The target is a bacterial transcriptional regulator of the GntR family, possibly a single domain of it: MINFDEEIPIYLQIMDFIKKEVVKGKLKGGDKLPSVRELAEMLKVNPNTVQKAYQELEREGITYTLRGIGSFVTQDGKKIEELKKKMAEDVLERFCKDMRDLGFSDEDIIALLQGYLKEVK

The starting design is a 77-residue minibinder: GRAAMEADLRRRLERVFREAKAAGAEPEDIHRASVREHRAVARAHGLTQSDVAEAFVRIMIELIDEYLDMFWPGANQ

A model of the two together, with the target as the first chain:
């Protein structure tokens, strides 16, 4: 389940968790999400927070909602590919910004990353 | 092209809803059958599921509204 970071809005963390499950393929296109109430009970959060997360996911095109049936993961595989790319780009952007703030050149960042990945494998 | 795909999709989804009403199907079964028609339409027209996805959701919303009694018994009372 989700360990919430107190410095980040809870609804963004719920969105992030669901997005990761979708890009990892654990939630497939057409899969039903828990109801707002069900997820709020599972996570012990206010249902309005879950509702906000679901509304934002739908606005981004990651899910769709059918009144009387539920909310579902999009069947638009291009949306999922775009999401995965955007998530990776956001991680890279933050990483590079932080490394540059520490004074590393692009060449240094590349060398350090290569060394780290070989060590951690 | 696109108009033909959307017409075919609507026809197939309307059939799903009519048959579901006759059979007393549960909403989740209606959605499952509708997802199968989404995939079938994409194949029949040489399109990806992505190409059909927006029309699928729009038509499903329209049909649920048309067949509201199947999802909210007594909504018209």
């Amino acid at each position: 389940m989700i360990n919430f970071d107190e410095e980040i809005p809870i609804y963004l963390q719920i969105m992030d968790f669901i997005k990761k499950e979708v890009v990892k393929g654990k939630l497939k296109g057409g899969d039903k999400l828990p109801s707002v109430r069900e997820l709020a009970e599972m996570l012990k959060v206010n249902p309005n927070t879950v509702q906000k997360a679901y509304q934002e996911l739908e606005r981004e095109g990651i899910t769709y909602t059918l009144r009387g049936i539920g909310s579902f993961v999009t069947q638009d595989g291009k949306k999922i590919e775009e999401l995965k790319k955007k998530m990776a780009e956001d991680v890279l952007e933050r990483f590079c910004k932080d490394m540059r703030d520490l004074g590393f050149s692009d060449e240094d960042i590349i060398a350090l990353l290569q060394g780290y990945l070989k060590e951690v494998k | 092209g696109r108009a033909a795909m959307e017409a075919d999709l609507r026809r197939r989804l309307e059939r799903v809803f009519r048959e579901a009403k006759a059979a007393g199907a549960e909403p989740e079964d209606i959605h499952r059958a509708s997802v199968r028609e989404h995939r079938a339409v994409a194949r029949a027209h040489g399109l990806t599921q992505s190409d059909v996805a927006e029309a699928f959701v729009r038509i499903m919303i329209e049909l649920i509204d048309e067949y509201l009694d199947m999802f909210w018994p007594g909504a018209n009372q």

The site centres on a target strand carrying Y64, T65 and L66, with I69 and F72 nearby. Around this largely hydrophobic patch lie the target's loop residues G29, G30, K32, R67, G68, Q75 and D76, and its helical residues E58, G77 and K78. The binder faces the site with helix 2, helix 3 and its C-terminal loop. All structures and outcomes here are model predictions, untested by experiment. Each candidate is built on the best design so far, called the baseline, and compared with it.

The first candidate carries V35→R in helix 2, and predicted affinity decreases. The binder's valine rests against target Q75, whereas the arginine variant cannot be placed on the target with confidence. A long, charged side chain probably fits poorly in a space suited to a short, nonpolar one. V35 stays.

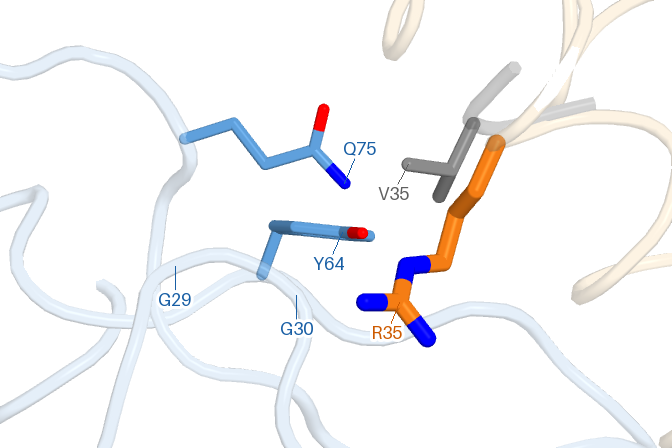
V35→R is shown with the old side chain in gray, the new one in orange, and target G29, G30, Y64 and Q75 in blue. Each close-up shows one of several predicted models, with close polar atoms joined by dashes; a bond that most other predictions lack is treated as absent in the text.

With H31→W, also in helix 2, computed binding goes down sharply. The binder's H31 sits among target G30, Y64, I69 and F72 and forms a hydrogen bond to Y64. No reliable complex emerges with tryptophan. Its indole can donate a hydrogen bond too, but is likely too large for this enclosed position, and the mutation is dropped.

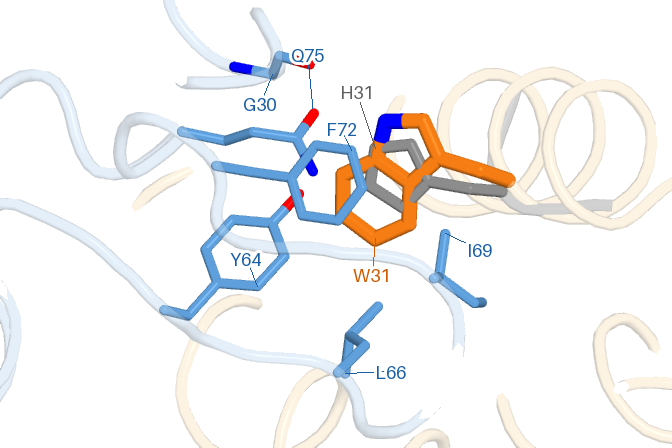
H31→W is laid onto the earlier design's pose, among target G30, Y64, I69 and F72.

In helix 3, M60→F is expected to hurt a great deal. Methionine lies against target L66, and its flexible chain can mould itself to that branched neighbour. Phenylalanine is also hydrophobic, yet it leaves the binding mode uncertain, which suggests that shape matters here as well as hydrophobicity. The baseline keeps M60.

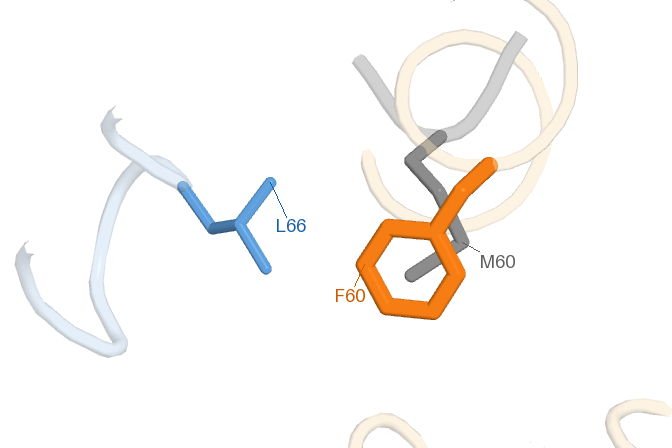
M60→F is shown beside target L66.

The candidate with F56→Y, a turn earlier in helix 3, is expected to be a much weaker binder. The original ring packs against target Y64, and the variant finds no convincing placement. The only addition is a hydroxyl, which may lack either room or a hydrogen-bonding partner. Even a conservative mutation can be costly in a packed position, and this one is discarded.

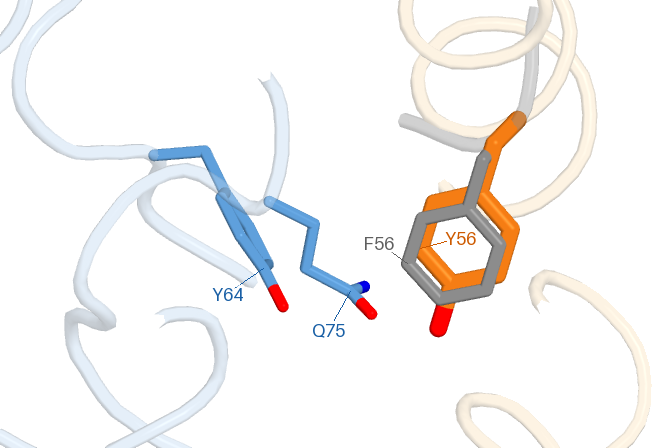
F56→Y is overlaid on the earlier design's pose, with target Y64 and Q75.

Back in helix 2, H31→F is predicted to diminish binding greatly. Phenylalanine is closer to histidine in size than tryptophan is, but it has no ring nitrogen for the hydrogen bond to target Y64. The complex is again poorly defined, so an aromatic ring alone seems insufficient. The starting design remains the baseline.

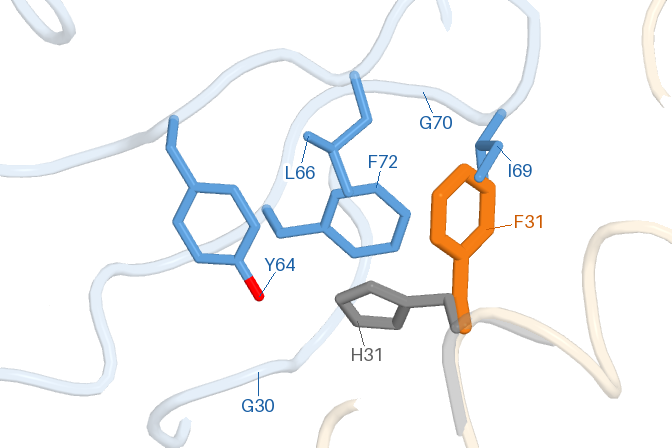
H31→F is superimposed on the earlier design's pose, near target G30, Y64, I69 and F72.

With W72→P in the C-terminal loop, predicted affinity increases substantially. Tryptophan lies against target R67 and G68, while proline only grazes G68, so the position itself loses contact. The gains appear elsewhere: binder R39 hydrogen-bonds to the backbone of target G29, binder N76 meets target G70, and the backbone of binder Q77 hydrogen-bonds to that of target R37. Proline restricts the chain and removes a bulky ring, and either effect might let the loop settle more favorably. This candidate becomes the baseline.

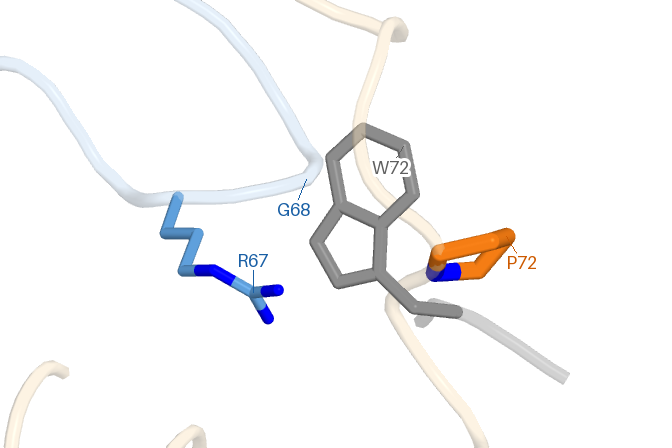
W72→P is shown next to target R67 and G68.

I61→R in helix 3 is predicted to boost binding. Isoleucine hardly reaches target L66, whereas arginine forms a salt bridge with target E58 and a hydrogen bond to the backbone of target T65. Its length and positive charge appear to suit the polar border of the hydrophobic patch. Although the backbone bond between binder Q77 and target R37 is lost, R61 is carried forward alongside P72.

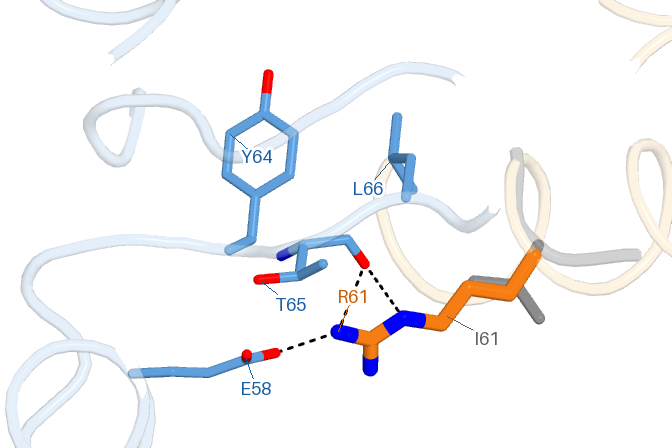
I61→R is shown with target E58, Y64, T65 and L66.

R39→N in helix 2 leaves computed binding about the same. In the current baseline the arginine only brushes target G29, and asparagine makes similarly faint contact with target Q75. Binder A53 also picks up contact with that glutamine. Trading one marginal contact for another plausibly matters little, and the baseline retains R39.

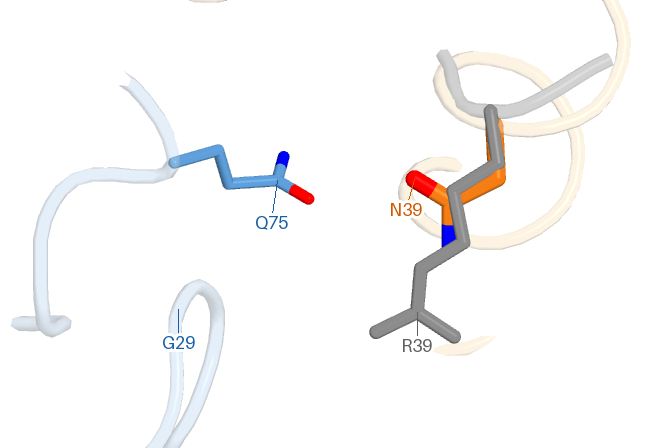
R39→N is shown near target G29 and Q75.

H31→I in helix 2 makes predicted affinity decrease steeply. Isoleucine offers neither the flat ring that fits among target G30, I69 and F72 nor a polar atom for target Y64, and the variant has no dependable bound arrangement. Together with the aromatic replacements, this suggests that the position needs both the shape and the polarity of histidine, which stays.

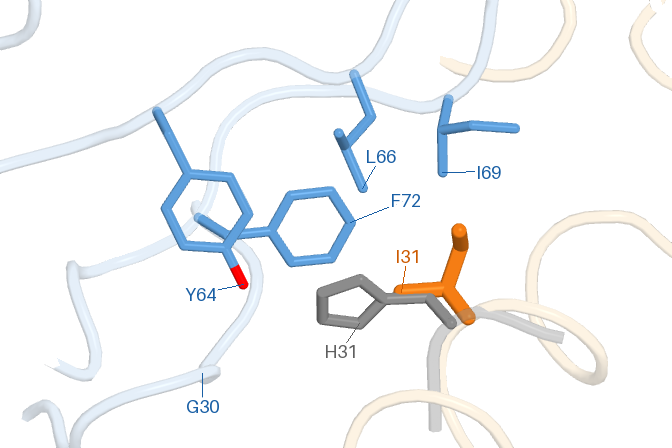
H31→I is shown amid target G30, Y64, L66, I69 and F72.

One candidate combines H38→Y in helix 2 with F56→L and R61→G in helix 3, and it is expected to be a far weaker binder. In the baseline, H38 hydrogen-bonds to target Q75, F56 leans on target Y64, and R61 engages target E58 and T65. Glycine cannot make arginine's side-chain bonds and tends to destabilize helices, while leucine gives up the aromatic ring. With no trustworthy complex and several changes at once, the loss cannot be assigned to one mutation. None is kept.

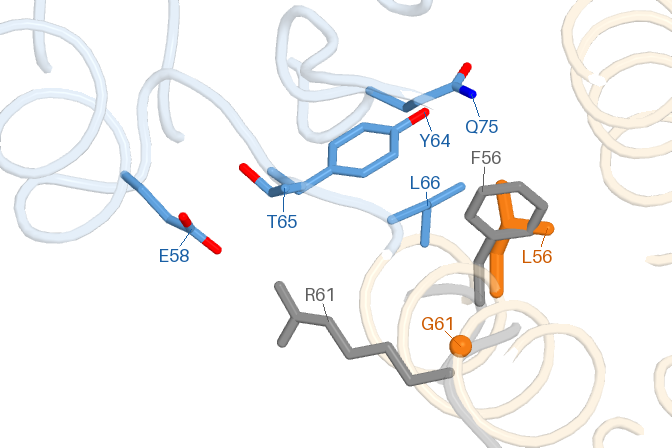
R61→G and F56→L are shown with target E58, Y64, T65, L66 and Q75.

When H38→R is made alone in helix 2, computed binding goes down a long way. Histidine both packs against and hydrogen-bonds to target Q75, which arginine merely skims. Binder A53 gains contact with that glutamine, but binder P27, E28 and H31 lose their packing against target I69, K32 and G30, respectively. The longer side chain may shift the seating of the whole helix, so that a local change has distant costs. The baseline is unchanged.

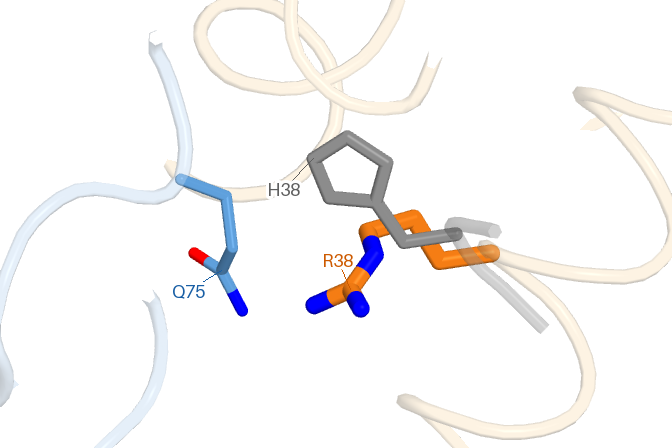
H38→R is shown beside target Q75.

Together, S50→R and R61→D in helix 3 and A75→N in the C-terminal loop are expected to hurt severely. The serine hydrogen-bonds to target D76 and to the backbone of target G77 and K78. Arginine exchanges those bonds for salt bridges with target D76 and E82. At binder position 61, aspartate loses the bonds to target E58 and T65 and brings a negative charge toward the glutamate. Binder position 75 has no persistent target contact with either residue. The charge reversal is a plausible cause, though it is not isolated, and the whole set is dropped.

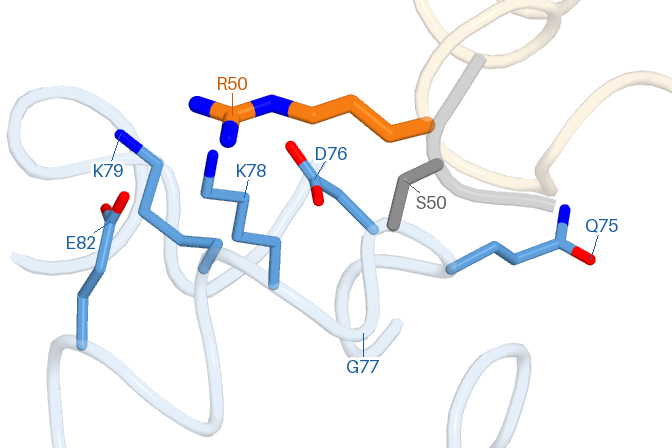
S50→R is shown with target D76, G77, K78 and E82.

The combination of E28→L and H38→S in helix 2 with L68→S in the loop is expected to help. Leucine at binder position 28 keeps the contact with target K32 and also reaches target F72, extending the nonpolar packing. Serine at position 38 preserves the hydrogen bond to target Q75 with less bulk. Binder Q49 and A53 now pack against that glutamine, with Q49 hydrogen-bonding to it as well. Binder position 68 only grazes target R67, before and after. The helix 2 changes offer likely explanations, but neither can be credited alone. All three mutations enter the baseline.

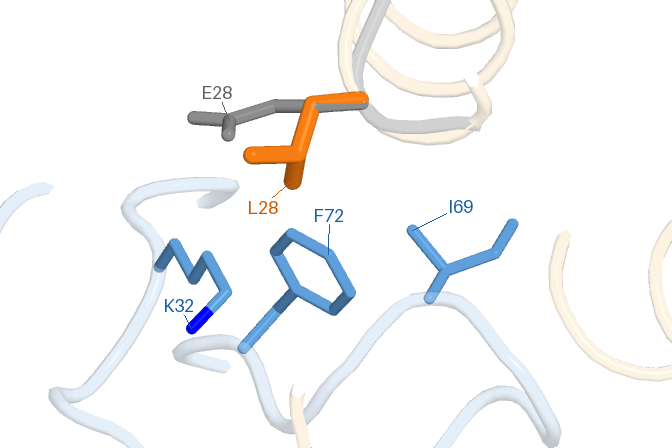
E28→L is shown with target K32, I69 and F72.

S50→Y in helix 3 is predicted to diminish binding. Tyrosine still lies against target D76 and K78, but it loses serine's hydrogen bonds to D76 and to the backbone of target G77 and K78. Packing alone apparently does not satisfy this polar edge of the site, so S50 stays.

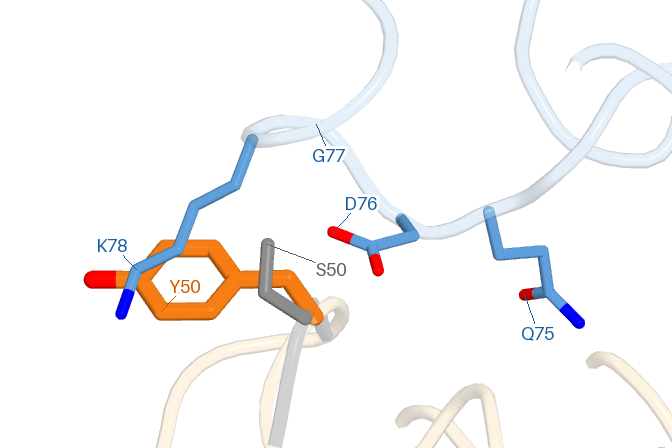
S50→Y is shown alongside target Q75, D76, G77 and K78.

With S50→H at the same position, predicted affinity holds roughly steady. Histidine packs against the same target residues and also gives up the backbone bonds, while binder A53 loses contact with target Q75. Unlike tyrosine, however, it keeps a hydrogen bond to target D76. The comparison suggests that this bond matters more than those to the backbone. With no clear gain, the baseline keeps serine.

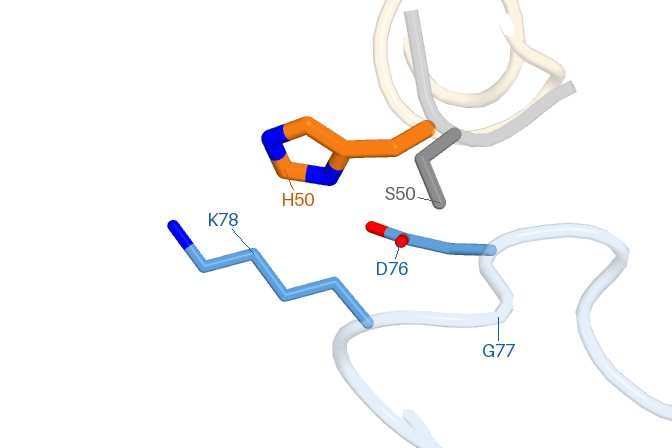
S50→H is shown alongside target D76, G77 and K78.

For R39→Y in helix 2, computed binding goes down. In this baseline the arginine hydrogen-bonds to the backbone of target G29, while tyrosine makes only glancing contact with target G29 and Q75. Losing that bond may explain the result. It would also fit the neutral outcome of asparagine, which replaces R39 in a baseline where the bond is absent. Arginine is retained.

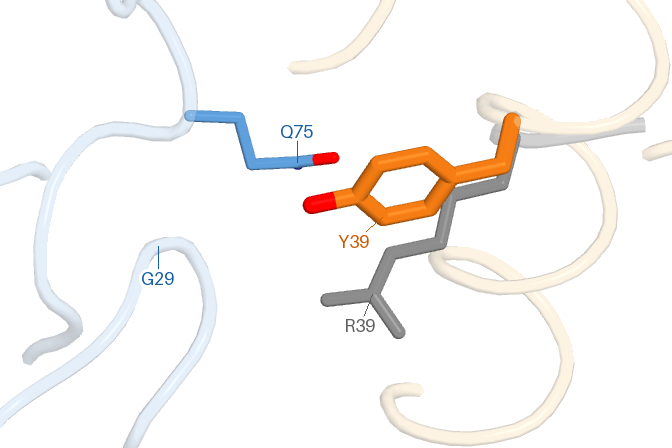
R39→Y is shown near target G29 and Q75.

A candidate with H31→R in helix 2, M60→L in helix 3 and A75→I in the loop is expected to be a much weaker binder. In the baseline, H31 packs against target G30 and F72 and bonds to target Y64, M60 meets target L66, and A75 scarcely reaches target G68. The variant's placement is too uncertain to assign new contacts. The other H31 replacements make the loss of histidine a reasonable suspect, although the accompanying mutations may contribute. None is carried forward.

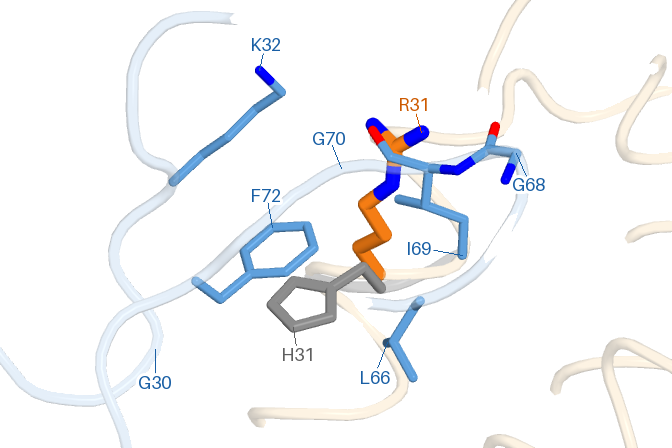
H31→R is laid onto the earlier design's pose, among target G30, K32, L66, I69 and F72.

With P27→I at the start of helix 2, predicted affinity decreases greatly. Proline sits against target I69, and the isoleucine variant yields no well-defined complex. Since isoleucine is also nonpolar, that contact alone does not explain the result. Proline's compact ring or its constraint on the backbone may be what matters, and P27 stays.

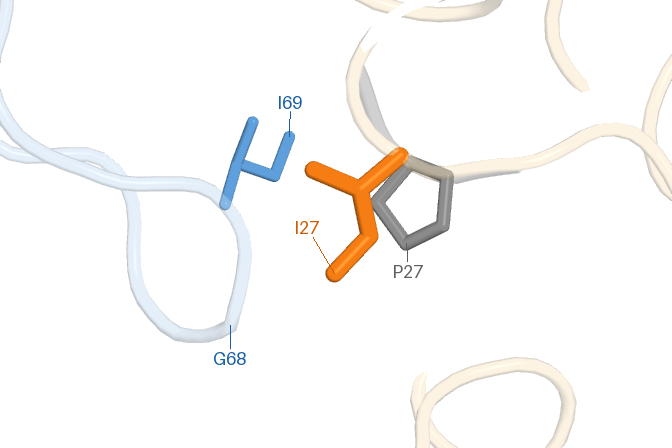
P27→I is overlaid on the earlier design's pose, next to target G68 and I69.

The best design of the series carries E28→L, H38→S, I61→R, L68→S and W72→P. It is expected to be a much stronger binder than the start, and its interface is predicted with confidence. In that complex, binder D65 also forms a salt bridge with target R67, and binder N76 rests against target I69.

Its sequence is: GRAAMEADLRRRLERVFREAKAAGAEPLDIHRASVRESRAVARAHGLTQSDVAEAFVRIMRELIDEYSDMFPPGANQ

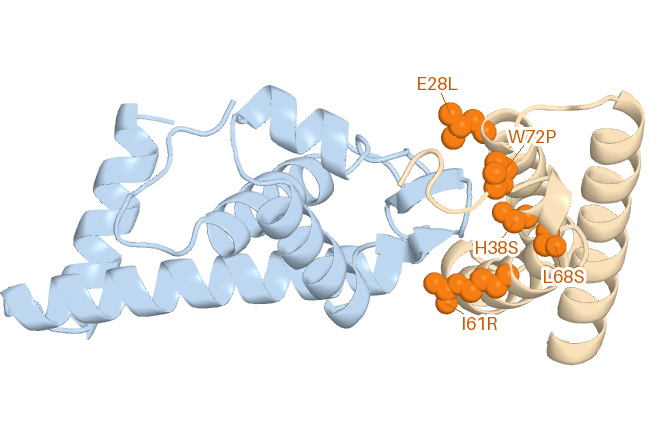
The whole final complex is shown with the target in pale blue, the binder in pale orange, and the side chains that differ from the start as orange spheres.

For this target, the predictions favor a closely fitted, mostly nonpolar centre. Binder position 31 calls for histidine, a small ring that packs against target G30 and F72 while hydrogen-bonding to target Y64. Around it, binder F56 and V57 cover target Y64, binder M60 and I64 cover target L66, and binder P27 and F71 meet target I69. Leucine at binder position 28 extends this surface to target F72, though it is assessed only in combination.

At the rim, the predictions favor polar side chains matched to their partners. These are arginine at binder position 61 for target E58 and T65, arginine at 39 for the backbone of target G29, serine or histidine at 38 for target Q75, and serine or histidine at 50 for target D76. In the binder's loop, proline is preferred to tryptophan at 72 despite making less contact. The binder changes to avoid are replacing H31, exchanging P27 for isoleucine, adding a hydroxyl to F56, putting a rigid ring at 60, and placing arginine at 35 or 38 or tyrosine at 39 or 50.